The target was a lipoprotein from Pseudonocardiaceae.

Target sequence: MAATVALVLAGAPAATAAPESVTKELHIEYGASVFHGTVTFSNRTVTIDGTLHAVGCRFIWGDSYAKSNYLGSGSSKQHCNKNHPIHVPVPADVAGGATLLKVFLDAPGAGQGHTEKWVYRDF

Starting minibinder sequence: QISSLEFIKIVIETIKKDPSAVVLRERGPNHRLIFVKLSKLAKPDRAKLKGRVIDDDDDDDDDYYMFKVSKEEFKEIKAALKAAQ

Backbone model:
């Protein structure tokens, strides 16, 4: 019990503020298509922001998780043969928010492939 | 919030009018999407579906509404597309 008080005195107390948002860099390539941007883990949302360079028709999709528990999905619209800004909110409506976003640079056609990246809040 | 039955009904009616209006995407047990061309949805149906649409990043080049669907919904829609060919 006394060690807990000494930790407060010795270290700057990290318990004075609610957890801040956490921003991670994200780069995804699928063929000639590229996404550059960030993933921001907030209290009840994970947000994908950046620029999609689409060769063919492409979209950015994300699924949020608290550990192994799926929370929600969000997606951009498809964009074809252009550079387009991306802002995709993904729901994460639990206390503490998501700890993982699975992000896809994807295509709408049947038989099309994709690239998947996993973005961890704490790693 | 629209029921699964009402959702499927709207999508199947859209397929019957124009099967090219609906596109399927499946990547495994957790990734089943459909895309429904907005120009092929009547305004009342667009309004009914809006709460289920995966959030958009803007409105300027909308060609499709995009939906994450259950395995059961995907199977029904796939069957309707096959039947409408």
């Amino acid at each position: 019990m006394a060690a807990t008080v000494a930790l407060v005195l010795a270290g700057a107390p990290a318990a004075t503020a609610a957890p801040e948002s956490v921003t991670k860099e994200l780069h995804i390539e699928y063929g000639a298509s590229v996404f550059h941007g960030t993933v921001t883990f907030s209290n009840r949302t994970v947000t994908i922001d950046g620029t999609l360079h689409a060769v063919g028709c492409r979209f950015i999709w994300g699924d949020s998780y608290a550990k192994s528990n799926y929370l929600g999905s969000g997606s951009s619209k498809q964009h074809c043969n252009k550079n387009h800004p991306i802002h995709v909110p993904v729901p994460a409506d639990v206390a503490g928010g998501a700890t993982l976003l699975k992000v896809f640079l994807d295509a709408p056609g049947a038989g099309q492939g994709h690239t998947e990246k996993w973005v961890y809040r704490d790693f | 919030q629209i029921s699964s039955l009402e959702f499927i009904k709207i999508v199947i009616e859209t397929i019957k009018k124009d099967p090219s209006a609906v596109v399927l995407r499946e990547r495994g047990p957790n990734h089943r999407l459909i895309f429904v061309k907005l120009s092929k949805l009547a305004k009342p149906d667009r309004a009914k579906l809006k709460g289920r649409v995966i959030d958009d990043d803007d409105d300027d080049d909308d060609d499709y509404y995009m939906f994450k669907v259950s395995k059961e919904e995907f199977k029904e829609i796939k069957a309707a597309l096959k039947a409408a060919q």

Every structure and every effect on binding described here was computed, and none was measured.

Let's begin with Phe35Tyr. Phe35, on the binder's second strand, rested against the target's Phe59 and Pro108. The variant was predicted to be less able to bind, so the starting design remained the running best. No reliable bound arrangement emerged. Tyrosine adds only a hydroxyl, and my guess is that this polar group was unwelcome between nonpolar rings.

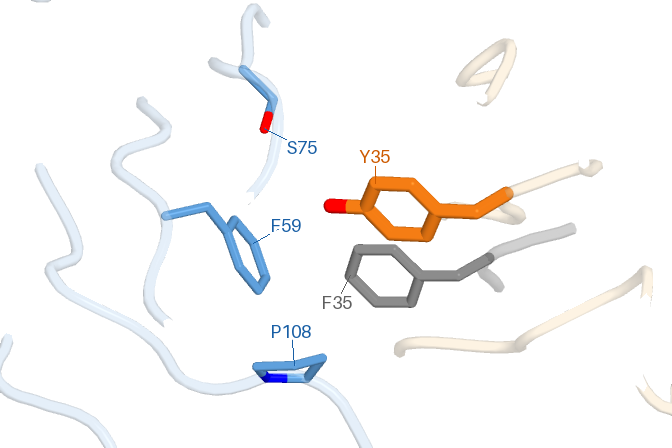
Phe35Tyr beside the target's Phe59, Ser75 and Pro108, with the old side chain gray, the new one orange and the target's residues blue. In every panel, a dashed line is a polar contact in that particular model; the description keeps to bonds found in a majority of the models.

Next came Val23Thr, Arg25Gln and Asn30His. On the binder's first strand, Val23 touched the target's Gly109, while Arg25 formed a salt bridge with its Asp106 and hydrogen bonds to the backbone of the following loop. Asn30, in a binder loop, only grazed the target's Asp63 and Tyr65. The predicted change in binding was a large increase, giving a new running best.

Thr23 still touched Gly109. Gln25 hydrogen-bonded to Asp106 and the Gly109 backbone and lay against the target's Phe59 and Pro108, while His30 reached its Tyr70. The binder's acidic loop also gained bonds to the target's Lys77, His79 and His84. A shorter, neutral side chain at 25 may have let the binder sit closer, though we can't divide the credit.

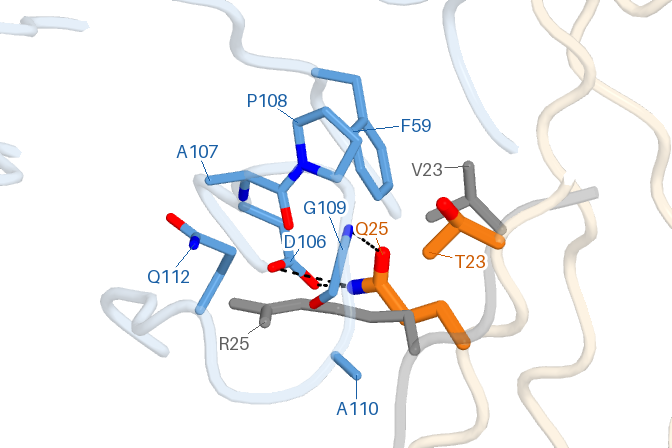
Arg25Gln and Val23Thr near the target's Phe59, Asp106, Pro108 and Gly109.

On that background came Leu24Pro, Gln25Asn, Asp59Lys and Met66Phe. The binder's Leu24 brushed the target's Gly109 and Ala110, and Gln25 held the contacts just described. The binder's Asp59 bonded to the target's Lys77 and Lys82, and Met66, on the third strand, lay against the target's Phe59, Lys77 and Gln78. The predicted effect was weaker binding, and the changes were dropped.

Pro24 and Phe66 kept the same neighbors, but Asn25 bonded only to the target's Ala107 backbone, and Lys59 had no lasting contact. Shortening the amide and placing a positive charge near target lysines could both have hurt.

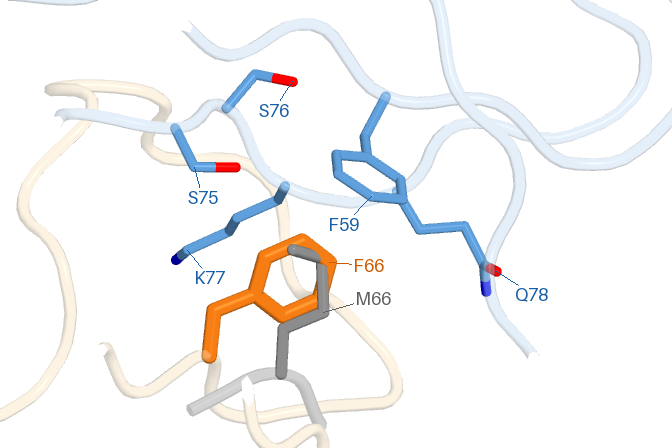
Met66Phe beside the target's Phe59, Lys77 and Gln78.

Now, Leu33Phe. Leu33, on the binder's second strand, sat against the target's Phe59 and Trp61. Modelled binding got worse, and leucine stayed. The new ring touched the same residues, but the binder's Met66 lost the target's Gln78, and its Lys68 lost Trp61. The extra bulk probably displaced neighboring side chains.

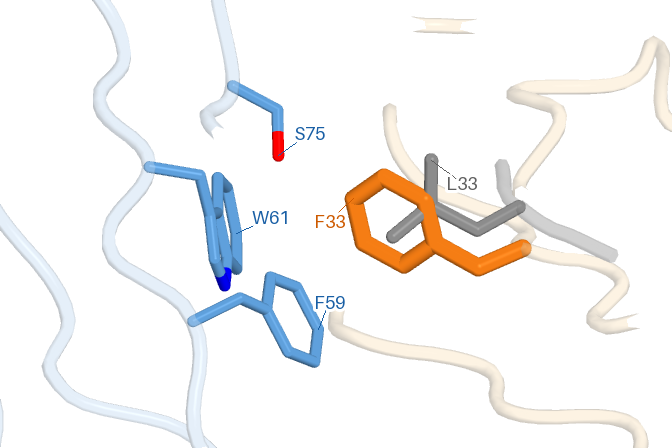
Leu33Phe with the target's Phe59, Trp61 and Ser75.

Another design combined His31Phe, Asp56Gly and Asp57Asn. His31, on the binder's second strand, leaned on the target's Trp61. In the acidic loop, Asp56 bonded to the target's His79 and Lys77 backbone, and Asp57 to Lys77 and His84. This variant was expected to be less able to bind and was set aside.

Phe31 kept Trp61 and added the target's Ser73 and Ser75. Gly56 made only glancing contact, and Asn57 moved to the target's Pro85 and His87. Removing negative charges from this lysine- and histidine-rich patch was a plausible cost.

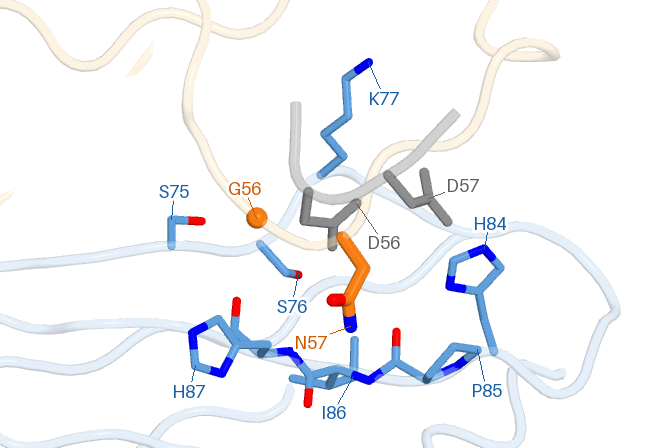
Asp57Asn and Asp56Gly near the target's Lys77, His84, Pro85 and His87.

Then we had Thr23Val, His30Asp, His31Val and Leu33Phe. These binder residues had touched, in order, the target's Gly109, Tyr70, Trp61, and Phe59 together with Trp61. The computed result was a decrease in binding, so none was kept. The binder shifted, Val23 and Asp30 lost steady contact, and Val31 and Phe33 touched only Trp61. Leu33Phe had already been unfavorable alone, so it may have contributed.

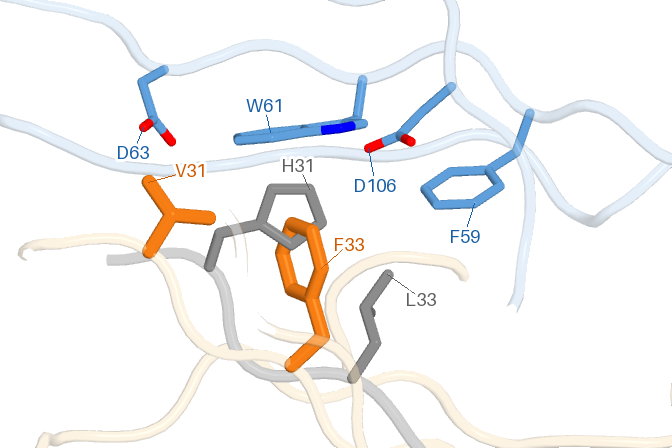
His31Val and Leu33Phe near the target's Phe59, Trp61, Asp63 and Asp106.

Consider Leu24Asp, His31Tyr, Asp57Tyr and Met66Tyr. The binder's Leu24 skimmed the target's Gly109 and Ala110, His31 met Trp61, Asp57 held Lys77 and His84, and Met66 touched Phe59, Lys77 and Gln78. Binding was predicted to become much weaker, and the running best stood. With no trustworthy complex to inspect, I can only suggest that the tyrosines crowded the interface.

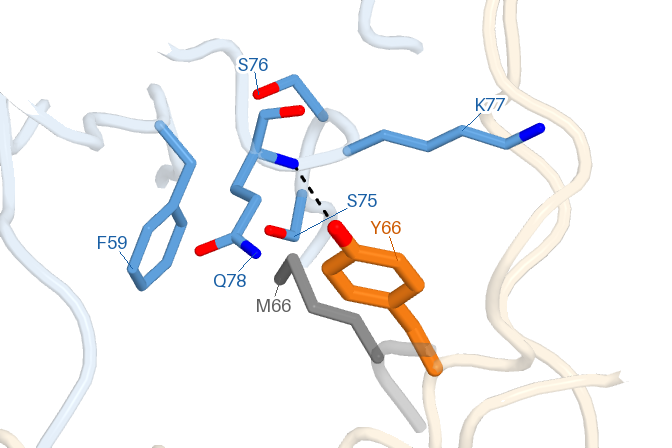
Met66Tyr with the target's Phe59, Lys77 and Gln78.

Now take Tyr64Trp. Tyr64, on the binder's third strand, scarcely reached the target's Gln78. Predicted binding got better, and this became the running best. Tryptophan scarcely reached Gln78 either, and the acidic loop actually lost its salt bridge to the target's Lys82. The contacts did not explain the gain.

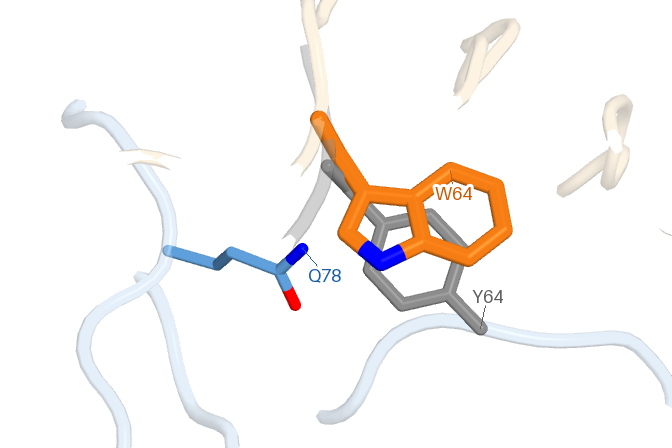
Tyr64Trp beside the target's Gln78.

With Trp64 in place, His31Val was tried alone. The binder's His31 rested on the target's Trp61 and now hydrogen-bonded to its Asp106. The variant was computed to be far less able to bind, so histidine stayed. Valine touched Trp61 but could not supply the hydrogen bond, and the binder's Arg27 lost its bonds to the target's Gln112 and His114. Histidine probably suited this spot by offering both a flat ring and a hydrogen-bond donor.

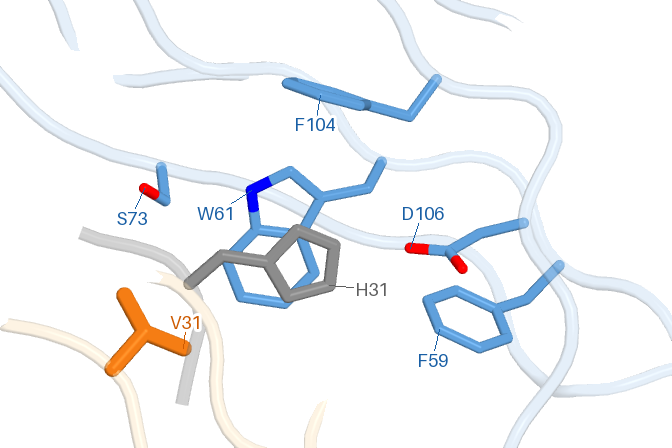
His31Val among the target's Phe59, Trp61, Phe104 and Asp106.

Leu33Phe was also tried on this background, where the binder's Leu33 still lay on the target's Phe59 and Trp61. The prediction was a large decrease in binding, and the change was discarded. Phenylalanine kept both partners, while the binder's Met66 and Lys68 again lost the target's Gln78 and Trp61, respectively. That repetition supported the idea of crowding.

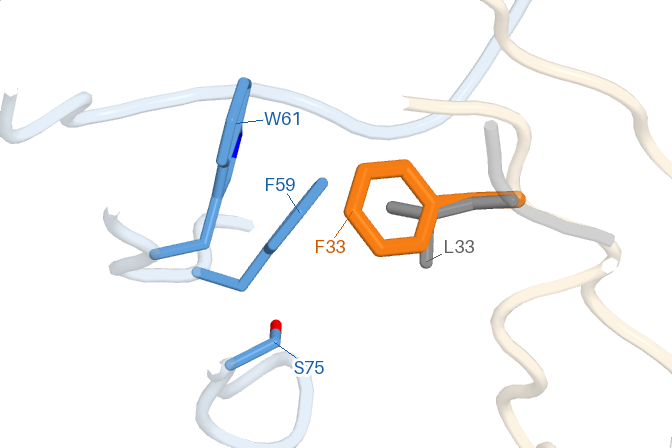
Leu33Phe next to the target's Phe59 and Trp61.

The next design carried Arg27Val, Asp57Tyr and Met66Val. Arg27, on the binder's first strand, formed a salt bridge with the target's Asp106 and hydrogen bonds with His114 and the Gln112 backbone. The binder's Asp57 now only brushed the target's His84, and Met66 kept its usual neighbors. The expected effect was much weaker binding, leaving the running best unchanged. No dependable bound structure was found. Valine at 27 offered Asp106 no polar partner, which may have mattered, but the other changes could also have been responsible.

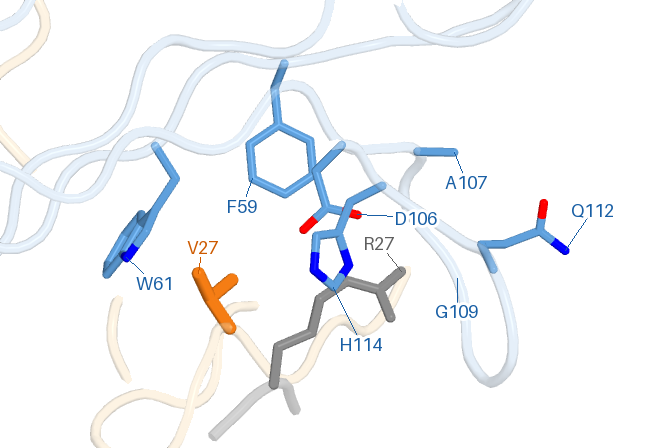
Arg27Val near the target's Asp106, Gln112 and His114.

Then came Thr23Ile, His30Leu, Phe35Met and Met66Phe. The binder's Thr23 grazed the target's Gly109 and Ala110, and His30 rested on Tyr70. Phe35 and Met66 both touched the target's Phe59 and Gln78, with Phe35 also on Pro108 and Met66 on Lys77. Modelled binding got far worse, and nothing was carried forward.

Ile23 still grazed Gly109, Leu30 lost contact, Met35 kept only Pro108, and Phe66 only Phe59. The acidic loop lost hydrogen bonds too. These greasy replacements seemingly fitted the surface less well, a reminder that shape matters along with hydrophobicity.

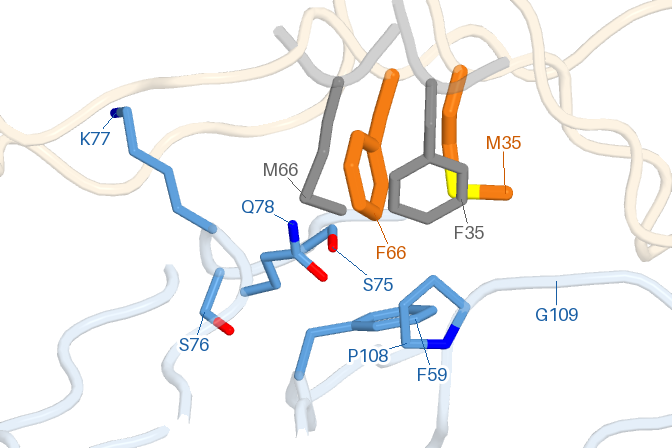
Met66Phe and Phe35Met near the target's Phe59, Lys77, Gln78 and Pro108.

Let's turn to Asp55Asn, Asp59Asn and Asp62Glu, all in the binder's acidic loop. Asp55 and Asp62 formed salt bridges with the target's Lys77, and Asp59 made a backbone hydrogen bond with it. The variant was expected to be much less able to bind and was dropped. Asn55 touched the target's Ser75 instead, Asn59 lost contact, and Glu62 lay against Lys77 without a salt bridge. The binder's Asp56 also lost its bond to that lysine's backbone. The loop's combined hold on Lys77 had probably loosened too far.

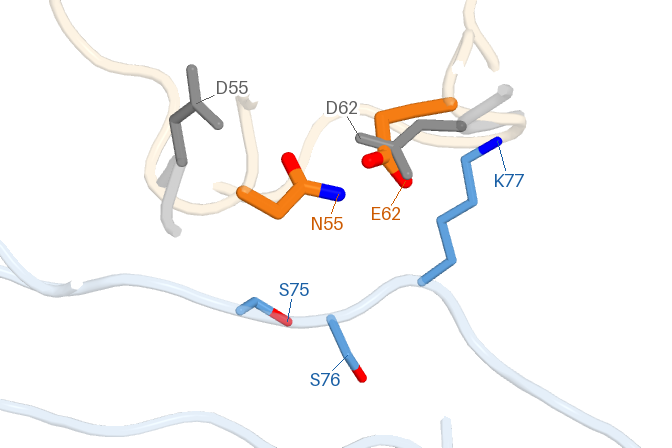
Asp62Glu and Asp55Asn near the target's Ser75, Ser76 and Lys77, with the old binder laid onto the new pose.

What about Arg27Asn? The binder's Arg27, you'll recall, had a salt bridge to the target's Asp106 and hydrogen bonds to Gln112 and His114. The predicted change in binding was an increase, making this the running best. Asn27 simply hydrogen-bonded to Asp106. Nearby, the binder's Gln25 gained contact with the target's Gly109, and His30 made a backbone hydrogen bond with its Ser73. Perhaps the compact amide satisfied the aspartate while letting its neighbors settle in.

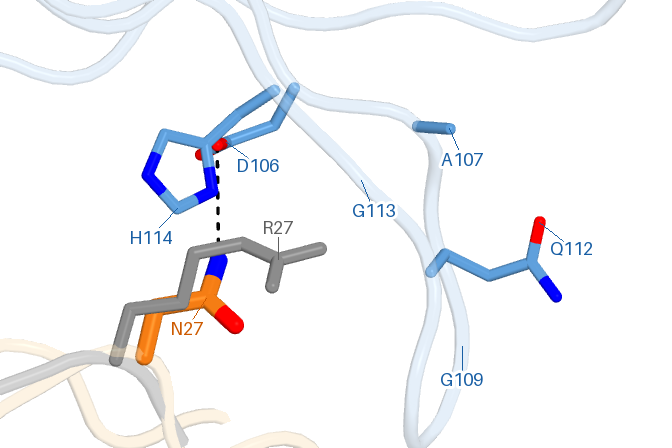
Arg27Asn near the target's Asp106, Gln112 and His114.

His31Val was then tried alongside Asn27. Here the binder's His31 touched the target's Trp61 and Phe104 and bonded to Asp106. The computed effect was weaker binding, so His31 was retained. The binder shifted, valine merely brushed the target's Ser73, and Gln25 traded its contacts with the target's Ala107, Pro108 and Gly109 for a bond to Asp106. Histidine apparently helped hold the binder in position.

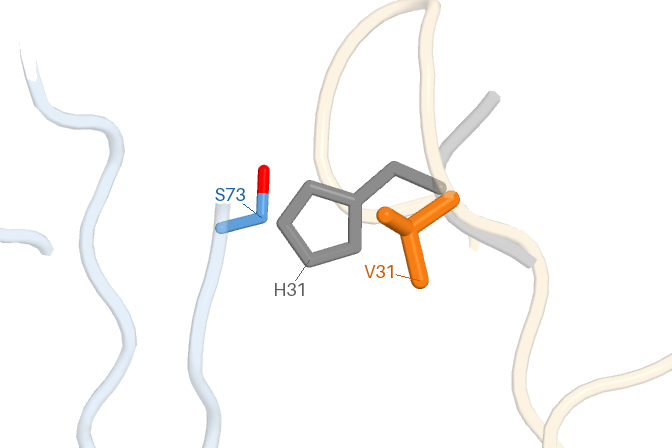
His31Val beside the target's Ser73, with the old binder laid onto the new pose.

Next were Ile8Val, Leu33Val, Asp62Val and Ile77Leu. The binder's Ile8 and Ile77 sat in helices, with no steady target contact. Leu33 touched the target's Phe59 and Trp61, and Asp62 formed a salt bridge with its Lys77. Computed binding got better, and all the changes entered the running best.

The helix positions stayed off the interface. Val33 kept both aromatic partners, and Val62 lay against Lys77, so that particular salt bridge was dispensable here. The binder's His31 gained the target's Phe59, and Thr23 settled on Gly109. A smaller residue at 33 may have made room, consistent with the phenylalanine results, but it was never tested alone.

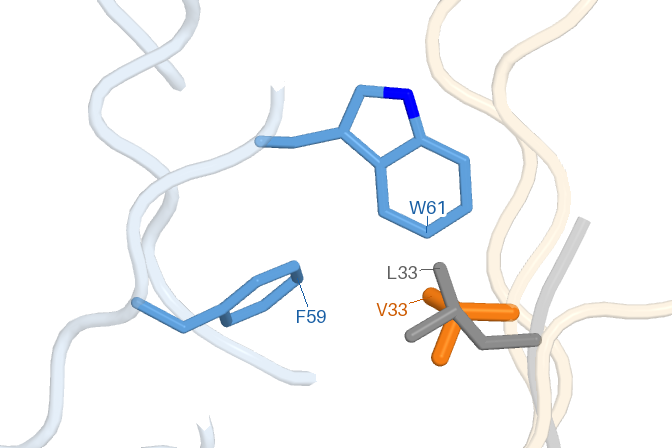
Leu33Val against the target's Phe59 and Trp61.

From there came Asn27Arg. The binder's Asn27 hydrogen-bonded to the target's Asp106 and touched His114. The variant was predicted to be far less able to bind, and asparagine stayed. Arginine restored the salt bridge and bonded to the target's Ala107 and Gln112 backbone. Yet the binder's Gln25, His30 and His31 lost contact with the target's Gly109, Tyr65 and Phe59, respectively. Arginine's own bonds seemed to come at its neighbors' expense.

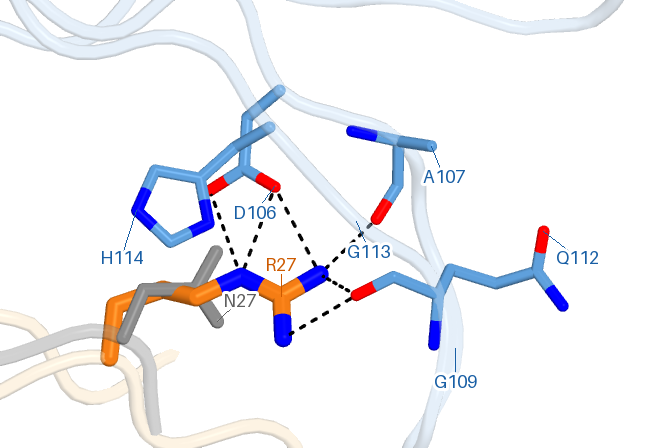
Asn27Arg near the target's Asp106, Ala107, Gln112 and His114.

The best design overall therefore carried Ile8Val, Val23Thr, Arg25Gln, Arg27Asn, Asn30His, Leu33Val, Asp62Val, Tyr64Trp and Ile77Leu. It was predicted to bind far better than the starting design, with a confidently modelled interface.

Final sequence: QISSLEFVKIVIETIKKDPSAVTLQENGPHHRVIFVKLSKLAKPDRAKLKGRVIDDDDDDDVDWYMFKVSKEEFKELKAALKAAQ

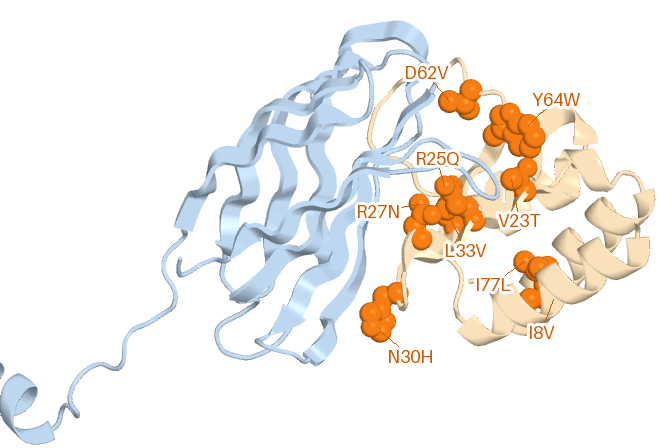
The whole final complex, with the target pale blue, the binder pale orange and the side chains that differ from the start as orange spheres.

So what did this target want? Over its aromatic patch of Phe59 and Trp61, the predictions favored a modest aliphatic residue at binder position 33, phenylalanine at 35 and histidine at 31, which also bonded to the target's Asp106. Around Asp106 and the following loop, they favored neutral polar side chains: asparagine at 27 and, on evidence from combined changes, glutamine at 25 and threonine at 23.

Combined changes also pointed to histidine at 30 against the target's Tyr65 and Tyr70, flexible methionine at 66, and an acidic loop, including Asp56 and Asp57, facing the target's Lys77 and His84. Tryptophan was favored at 64 for no evident reason. The predictions argued against phenylalanine at 33, tyrosine at 35, valine at 31 and stripping several charges from the loop. They also argued against arginine at 27, despite its salt bridge, so judge a side chain by what happens to its neighbors as well as by the bonds it makes.